The binder covers a patch of strands and loops on a DUF5348 domain-containing protein from Bacillaceae, where exposed phenylalanines lie among glutamates, histidines and basic side chains. It is a nanobody of 124 residues, numbered sequentially along the chain rather than by an antibody scheme. Nothing here has been measured: all structures and effects on binding are computational predictions.

Target sequence: MKNSEGNFDDMPVGEIISYEHFLYLLDTGREIEFYFNNKEYFIGHHKEGRVLWQKQIQLSDYYNGDNRILLDTFKIESVTLRELINKEHLKISTVF

Starting nanobody: QVQLQESGGGLVQAGGSLRLSCTVSGRTFSNYVMGWFRQAAGKGREFVAAMRWKVGRTYHTDSVKGRFTISKDSAKNTMYLQMNSLKPEDTAVYYCAHSGSGYPSRSADRYDNWGQGTQVTVSS

Predicted structure:
Amino acid sequence: MKNSEGNFDDMPVGEIISYEHFLYLLDTGREIEFYFNNKEYFIGHHKEGRVLWQKQIQLSDYYNGDNRILLDTFKIESVTLRELINKEHLKISTVF
Amino acid sequence: QVQLQESGGGLVQAGGSLRLSCTVSGRTFSNYVMGWFRQAAGKGREFVAAMRWKVGRTYHTDSVKGRFTISKDSAKNTMYLQMNSLKPEDTAVYYCAHSGSGYPSRSADRYDNWGQGTQVTVSS
Repeated sequence: MKNSEGNFDDMPVGEIISYEHFLYLLDTGREIEFYFNNKEYFIGHHKEGRVLWQKQIQLSDYYNGDNRILLDTFKIESVTLRELINKEHLKISTVF
Repeated sequence: QVQLQESGGGLVQAGGSLRLSCTVSGRTFSNYVMGWFRQAAGKGREFVAAMRWKVGRTYHTDSVKGRFTISKDSAKNTMYLQMNSLKPEDTAVYYCAHSGSGYPSRSADRYDNWGQGTQVTVSS
């Protein structure tokens, strides 16, 4: 899936990306490291499902369903990932 | 059906270098991924580096970027990890891993096949 101006398969290291781009990366199976307030977070993809980490601290339950629901459920500082993405607060570090 | 064999570990002083090798045998998929993980005493397996085999795209964890380089020799079905500027915190058993998926993963449970490991010890 591609947006009208670019290729969602590109490696957006150091970039702020749209909700649709973030969702595409998750839907294609990718693991994502990103920064929020100078702290690094990681959305892992384990056999039990996806889970949000800060270093070794588990911030969410494992979830193995629709990634739109994931982005409405996973939170940092009580704010959903969807909201953080839409407010352009997340900067991509690495996409696996 | 896929078998992996690591070699090249050993004892080295801080600042030194080692090159690890991982030979792949058996049937694998055309778009497979190879990776290096390490396990320090009392800890879980930690992602170090990975490569999408056919295209050669490489990935490294932040703590080894600029010091470790993953590479391959396709004719020998061998993956390498060149480790430079070694530090005591790099001390671990290093494992090569194989996955038939098209993308690498930091999560060890996403890899299907593993080698037996090779010890790297970095003395200060």

At the outset, the binder's CDR3 loop makes most of the contacts, running across target R30, E31, E33, F42, H45 to K47, and F96. Binder framework residue F47 also touches target F96. In each round, a script makes swaps in the current lead, the best design so far, and the variant is compared with that lead.

Round 1 changes V to T at position 55 in CDR2, and P to L at position 104 and S to V at position 107 in CDR3. V55 has no steady contact, P104 rests on target F96, and S107 hydrogen-bonds to target E31 and touches H46. The modelled interface improves greatly, and all three swaps are carried forward.

T55 remains out of contact, L104 stays on target F96, and V107 lies against target E31, F42 and H46. Binder R57, now near the like-charged target R30, gains a hydrogen bond to the target V95 backbone, and binder Y59 gains one to target E33, while binder D109 leaves target H46. Covering the target's phenylalanines with nonpolar side chains may outweigh the lost serine bond, although no swap can be credited alone.

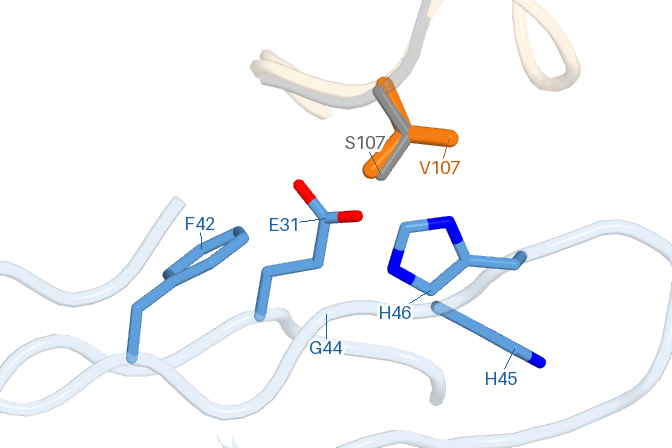
S to V at position 107 near target E31, F42 and H46, with the old side chain gray, the new one orange and target residues blue. The close-ups each come from a single predicted structure, whose polar contacts are dashed; the text counts only contacts that most of the models share.

Round 2 swaps Y to H at position 59 and S to A at position 105. The CDR2 tyrosine hydrogen-bonds to target E33 and lies against T94 and F96; the serine hydrogen-bonds to target E31. The pair is predicted to be strongly deleterious, and the variant cannot be placed reliably on the target. Both swaps remove a hydroxyl that serves a glutamate, which may leave those carboxylates short of partners.

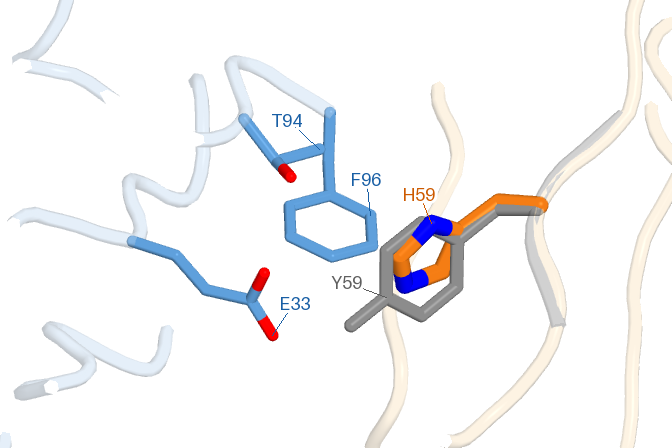
Y to H at position 59, overlaid on the lead's pose, with target E33, T94 and F96.

Round 3 brings R to Y at position 57, R to F at position 106 and R to Y at position 110. R57 bonds to the target V95 backbone, and R110 touches target H45. R106 forms a salt bridge with target E33, makes a backbone hydrogen bond to E31 and leans on F42 and F96. A far weaker binder is expected, with no dependable binding position. Aromatic rings cannot supply a salt bridge, and removing so much positive charge probably suits this glutamate-bearing surface poorly.

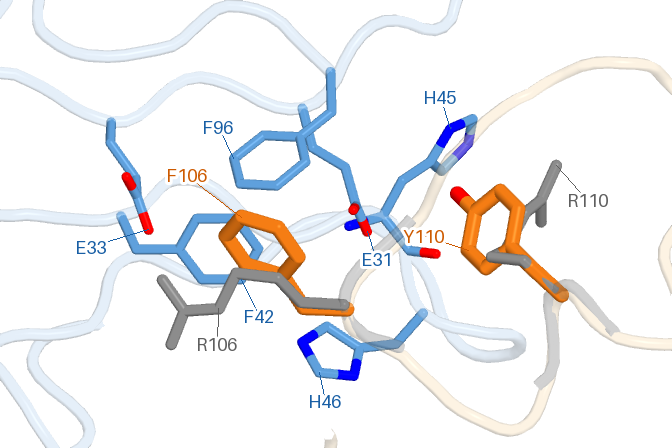
R to F at position 106 and R to Y at position 110, overlaid on the lead's pose, with target E33, F42, H45 and F96.

Round 4 pairs F to S at position 29, a CDR1 site without steady target contact, with Y to H at position 59, where tyrosine touches target E33, T94 and F96. The modelled interface deteriorates. S29 makes no contact either, and H59 keeps target T94 and F96 but loses E33. That loss could matter, but so could removing a phenylalanine that may support the binder's own loop.

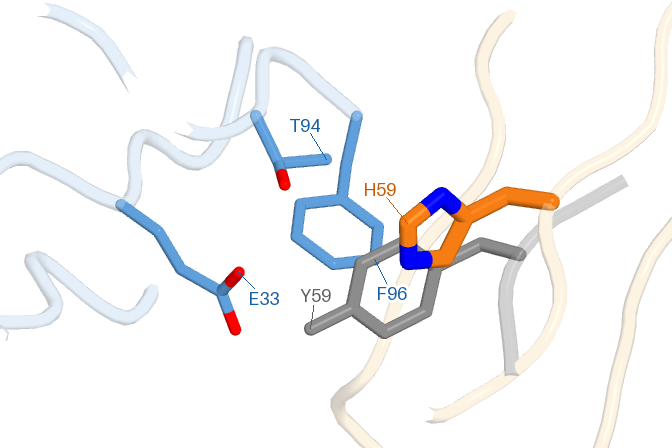
Y to H at position 59 beside target E33, T94 and F96.

In round 5, the swaps are Y to W at position 103, which lies against target R30, and L to V at position 104, which covers target F96. Together they are predicted to be highly deleterious. The new residues keep the same partners, yet binder R57 and Y59 lose their hydrogen bonds to target V95 and E33. A bulkier ring beside a shorter side chain may reseat CDR3 enough to draw CDR2 away.

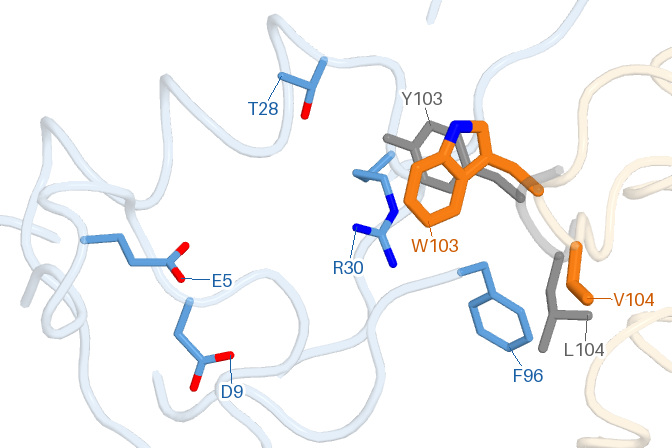
Y to W at position 103 and L to V at position 104, with target T28, R30 and F96.

Round 6 lengthens two side chains, through V to L at position 107 and D to E at position 109. V107 sits against target E31, F42 and H46. D109 touches target K47 and hydrogen-bonds to its backbone, close to the like-charged E48. This variant is expected to be a much weaker binder, and its placement is uncertain. Since both swaps preserve chemical character, size is the likely problem: leucine may crowd its site, or glutamate may overshoot the backbone.

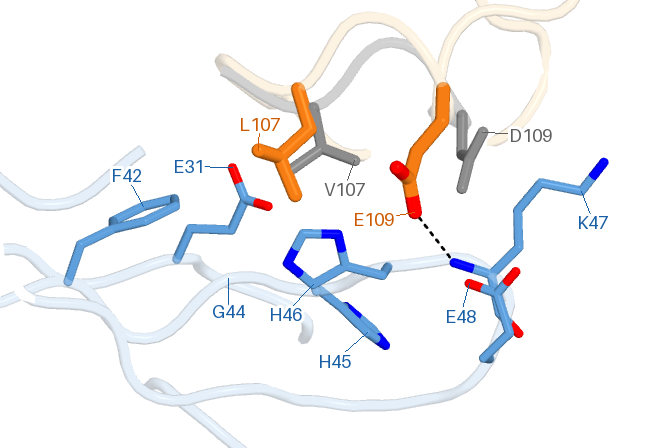
V to L at position 107 and D to E at position 109, with target E31, F42, H46, K47 and E48.

Round 7 introduces Y to P at position 59 and L to R at position 104. Both original residues touch target F96, and the tyrosine also reaches T94 and E33. The modelled interface deteriorates sharply. The binder shifts, with both new residues still on target F96 but R104 close to the positive target R30. Binder R106 gains packing against target E33, while the hydrogen bonds to the target V95 and K47 backbones disappear. Charge repulsion and a proline-distorted strand are both plausible causes.

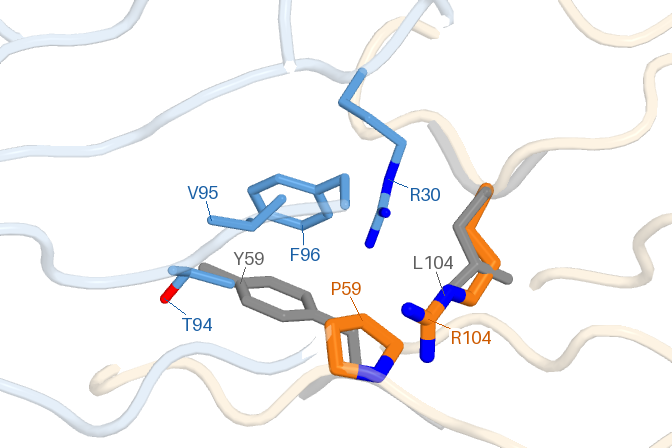
Y to P at position 59 and L to R at position 104, with the old binder overlaid on the new pose near target R30, T94 and F96.

Round 8 combines R to N at position 52, a CDR2 site with no steady contact, and Y to H at position 59, again replacing the ring that meets target E33, T94 and F96. The combination is predicted to be beneficial and becomes the current lead.

N52 makes no steady contact, H59 rests on target T94 and F96, and binder F47 picks up contact with target F96. The tyrosine's bond to target E33 is evidently dispensable here. Because the same histidine appears in rounds 2 and 4, the differing outcomes probably reflect its accompanying swaps, although the contacts do not show how N52 would help.

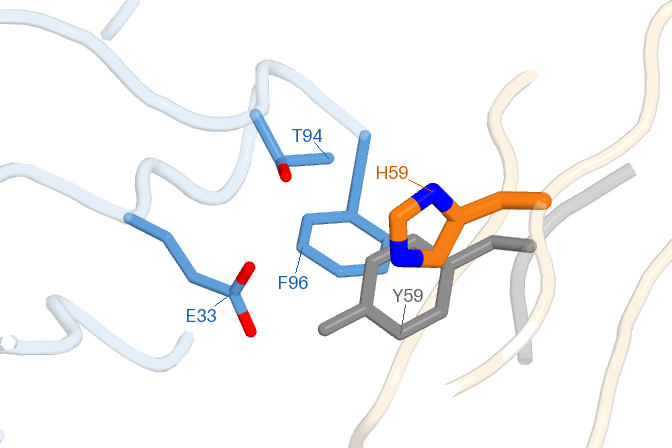
Y to H at position 59, shown with target E33, T94 and F96.

Round 9 makes the swaps V to T at position 107 and R to K at position 110. The valine touches target E31, F42 and H46; in this lead, the arginine both lies along target H45 and hydrogen-bonds to its backbone. The predicted effect is severely deleterious, and no convincing complex emerges. Threonine puts a hydroxyl into a partly nonpolar site, while lysine keeps the charge but lacks arginine's flat, hydrogen-bonding end. Either could be responsible.

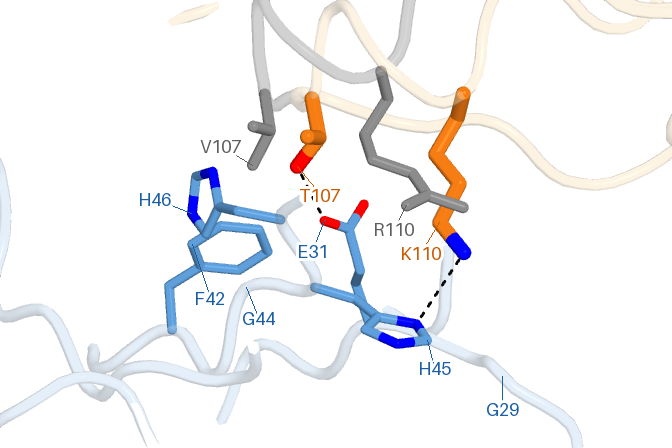
V to T at position 107 and R to K at position 110, with target E31, F42, H45 and H46.

Round 10 takes Y to K at position 103, D to G at position 109 and R to K at position 110, whose original residues meet target R30, K47 and H45, respectively. Much weaker binding is expected, and the binder's position is unresolved. Lysine at 103 would face a like charge, and glycine leaves no side chain to hold the target K47 backbone.

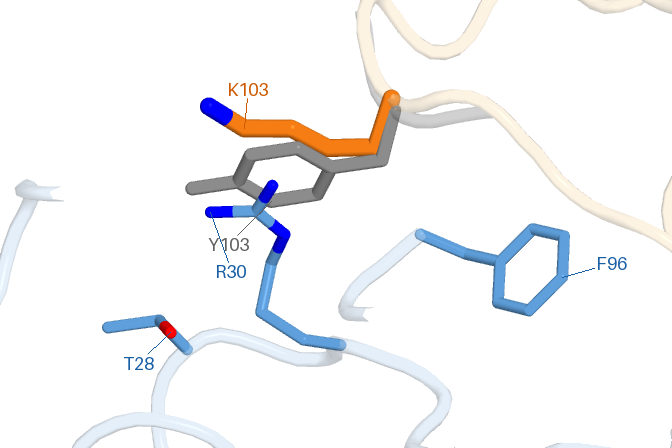
Y to K at position 103, overlaid on the lead's pose, with target T28, R30 and F96.

Round 11 involves Y to F at position 103, against target R30, and D to Q at position 109, at the target K47 backbone. The modelled interface deteriorates badly, leaving no trustworthy arrangement. Glutamine would ease repulsion from target E48, but it is longer than aspartate and may fit the backbone less well. The missing tyrosine hydroxyl could also contribute.

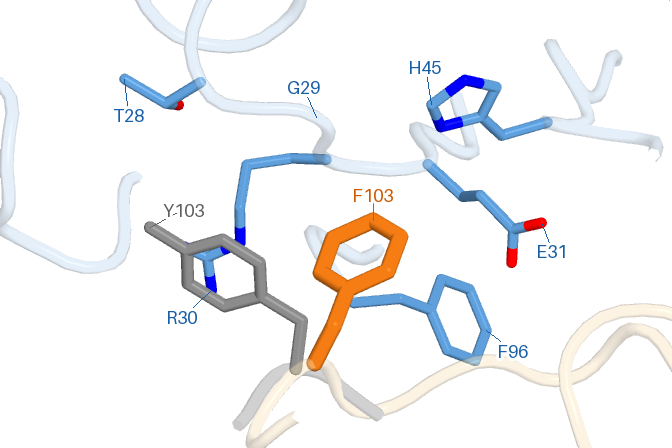
Y to F at position 103, overlaid on the lead's pose, with target R30, E31 and F96.

The swaps in round 12 are R to Y at position 57, L to I at position 104 and R to Q at position 106. R57 now touches target M11 as well as the V95 backbone, L104 covers target F96, and R106 pairs with target E33 beside F42 and F96. The set is predicted to be strongly deleterious, without a credible docking geometry. As in round 3, losing the salt bridge is a likely cause, but it is again inseparable from the loss of R57.

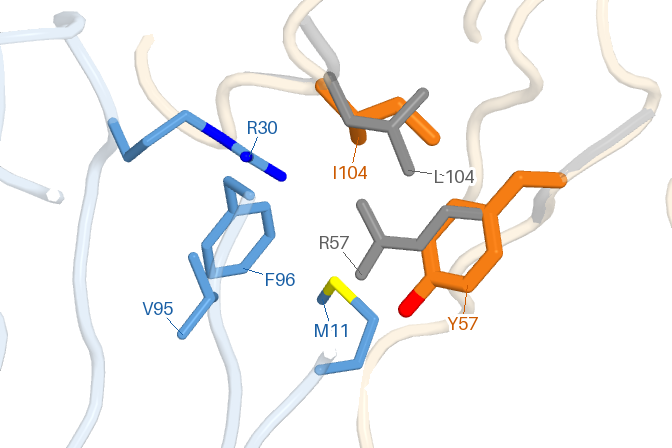
R to Y at position 57 and L to I at position 104, overlaid on the lead's pose, with target M11, R30, V95 and F96.

Round 13 changes S to G at position 105 and D to G at position 109, residues that hydrogen-bond to target E31 and the K47 backbone. The result is expected to be a far weaker binder, and it finds no reliable placement. Glycine can make neither side-chain bond and probably loosens CDR3 as well.

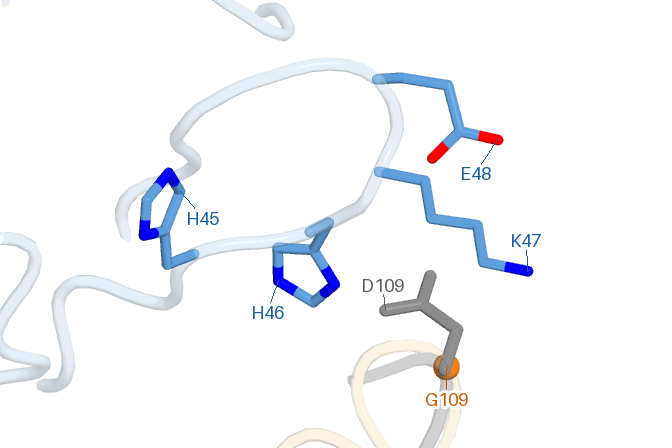
D to G at position 109, overlaid on the lead's pose, with target H46, K47 and E48.

Round 14 applies H to Y at position 59, V to D at position 107 and R to E at position 110. H59 touches target T94 and F96, V107 meets target E31, F42 and H46, and R110 holds target H45. Here the modelled interface deteriorates greatly, and the binding mode is unclear. Tyrosine served in an earlier lead, so suspicion falls on the new acids, particularly an aspartate beside target E31.

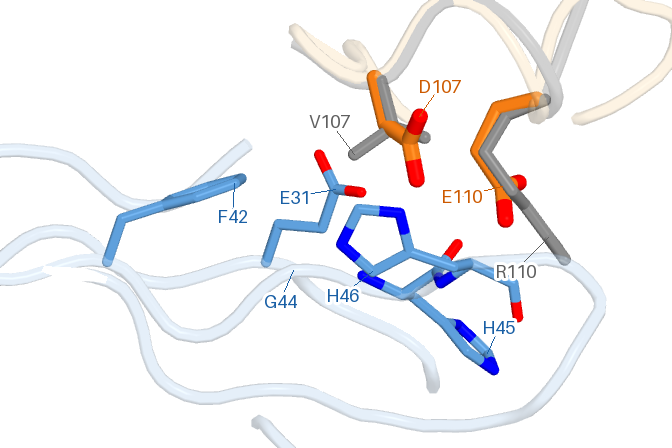
V to D at position 107 and R to E at position 110, overlaid on the lead's pose, with target E31, F42, H45 and H46.

In round 15, L to N at position 104 accompanies R to S at position 110, replacing the partners of target F96 and H45. These swaps are predicted to be very deleterious, and the complex is poorly defined. Asparagine offers a phenyl ring little nonpolar surface, and serine is probably too short to reach the histidine.

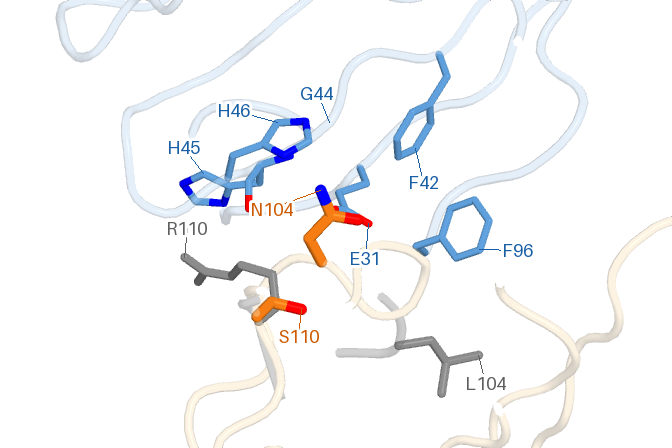
L to N at position 104 and R to S at position 110, overlaid on the lead's pose, with target F42, H45 and F96.

Round 16 couples H to Y at position 59, over target T94 and F96, with R to D at position 110, next to target H45. A much weaker binder is expected, with no settled position on the target. Given the earlier tolerance of tyrosine, the charge reversal is the likelier cause: aspartate cannot donate a hydrogen bond to a backbone carbonyl.

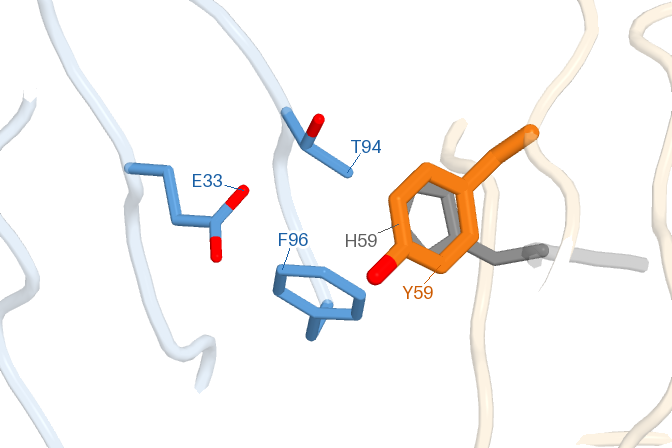
H to Y at position 59 near target E33, T94 and F96.

Round 17 swaps S to A at position 101 and A to P at position 108, two CDR3 sites without steady target contact. The modelled interface improves, and both swaps are kept. Neither new residue makes a steady contact, so the contacts do not explain the gain. Proline may stiffen the loop between binder V107 and D109, but its effect is not separated from the alanine's.

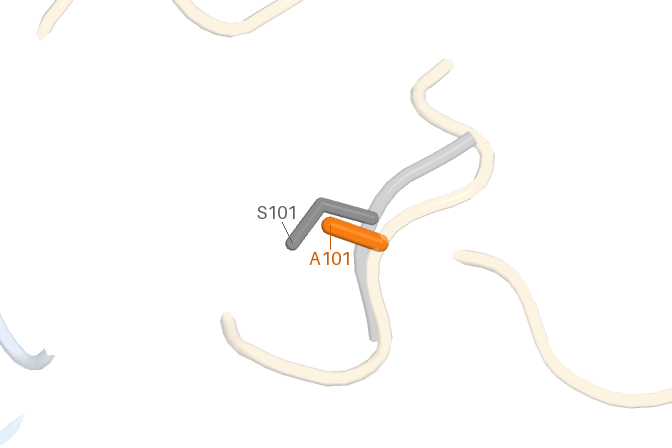
S to A at position 101, with no target residue close enough to be drawn.

This design is the best overall, carrying the swaps of rounds 1, 8 and 17. Its interface is modelled with confidence, and it is expected to be a far stronger binder than the starting nanobody.

Final nanobody: QVQLQESGGGLVQAGGSLRLSCTVSGRTFSNYVMGWFRQAAGKGREFVAAMNWKTGRTHHTDSVKGRFTISKDSAKNTMYLQMNSLKPEDTAVYYCAHSGAGYLSRVPDRYDNWGQGTQVTVSS

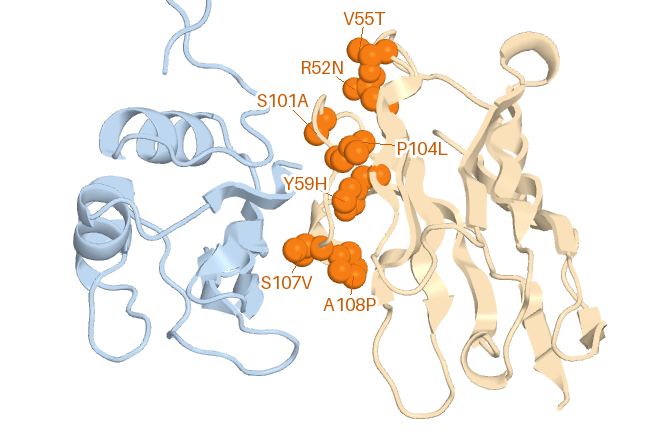
The whole final complex, with the target pale blue, the binder pale orange and side chains that differ from the start as orange spheres.

Because the swaps come in groups, preferences at single positions remain inferences. The predictions favor a binder that surrounds target F96 with F47, a histidine or tyrosine at 59, leucine at 104 and R106, and that covers target F42 with R106 and a compact valine at 107. They favor matching the target's glutamates with a positive charge at 106, for E33, and a small hydroxyl at 105, for E31. Around this center, they favor arginine at 57 for the target V95 backbone, tyrosine at 103 against target R30, a short aspartate at 109 for the target K47 backbone, and arginine at 110 along target H45.

The predictions argue against positive residues at 103 or 104 near target R30, acids at 107 or 110, and glycines in place of CDR3's hydrogen-bonding side chains. Even conservative swaps from 103 to 110 often belong to variants that fare poorly. Once these contacts are in place, the further predicted gains come from rounds that alter positions without steady target contact, such as 52, 101 and 108, while leaving the contacting side chains of CDR3 intact.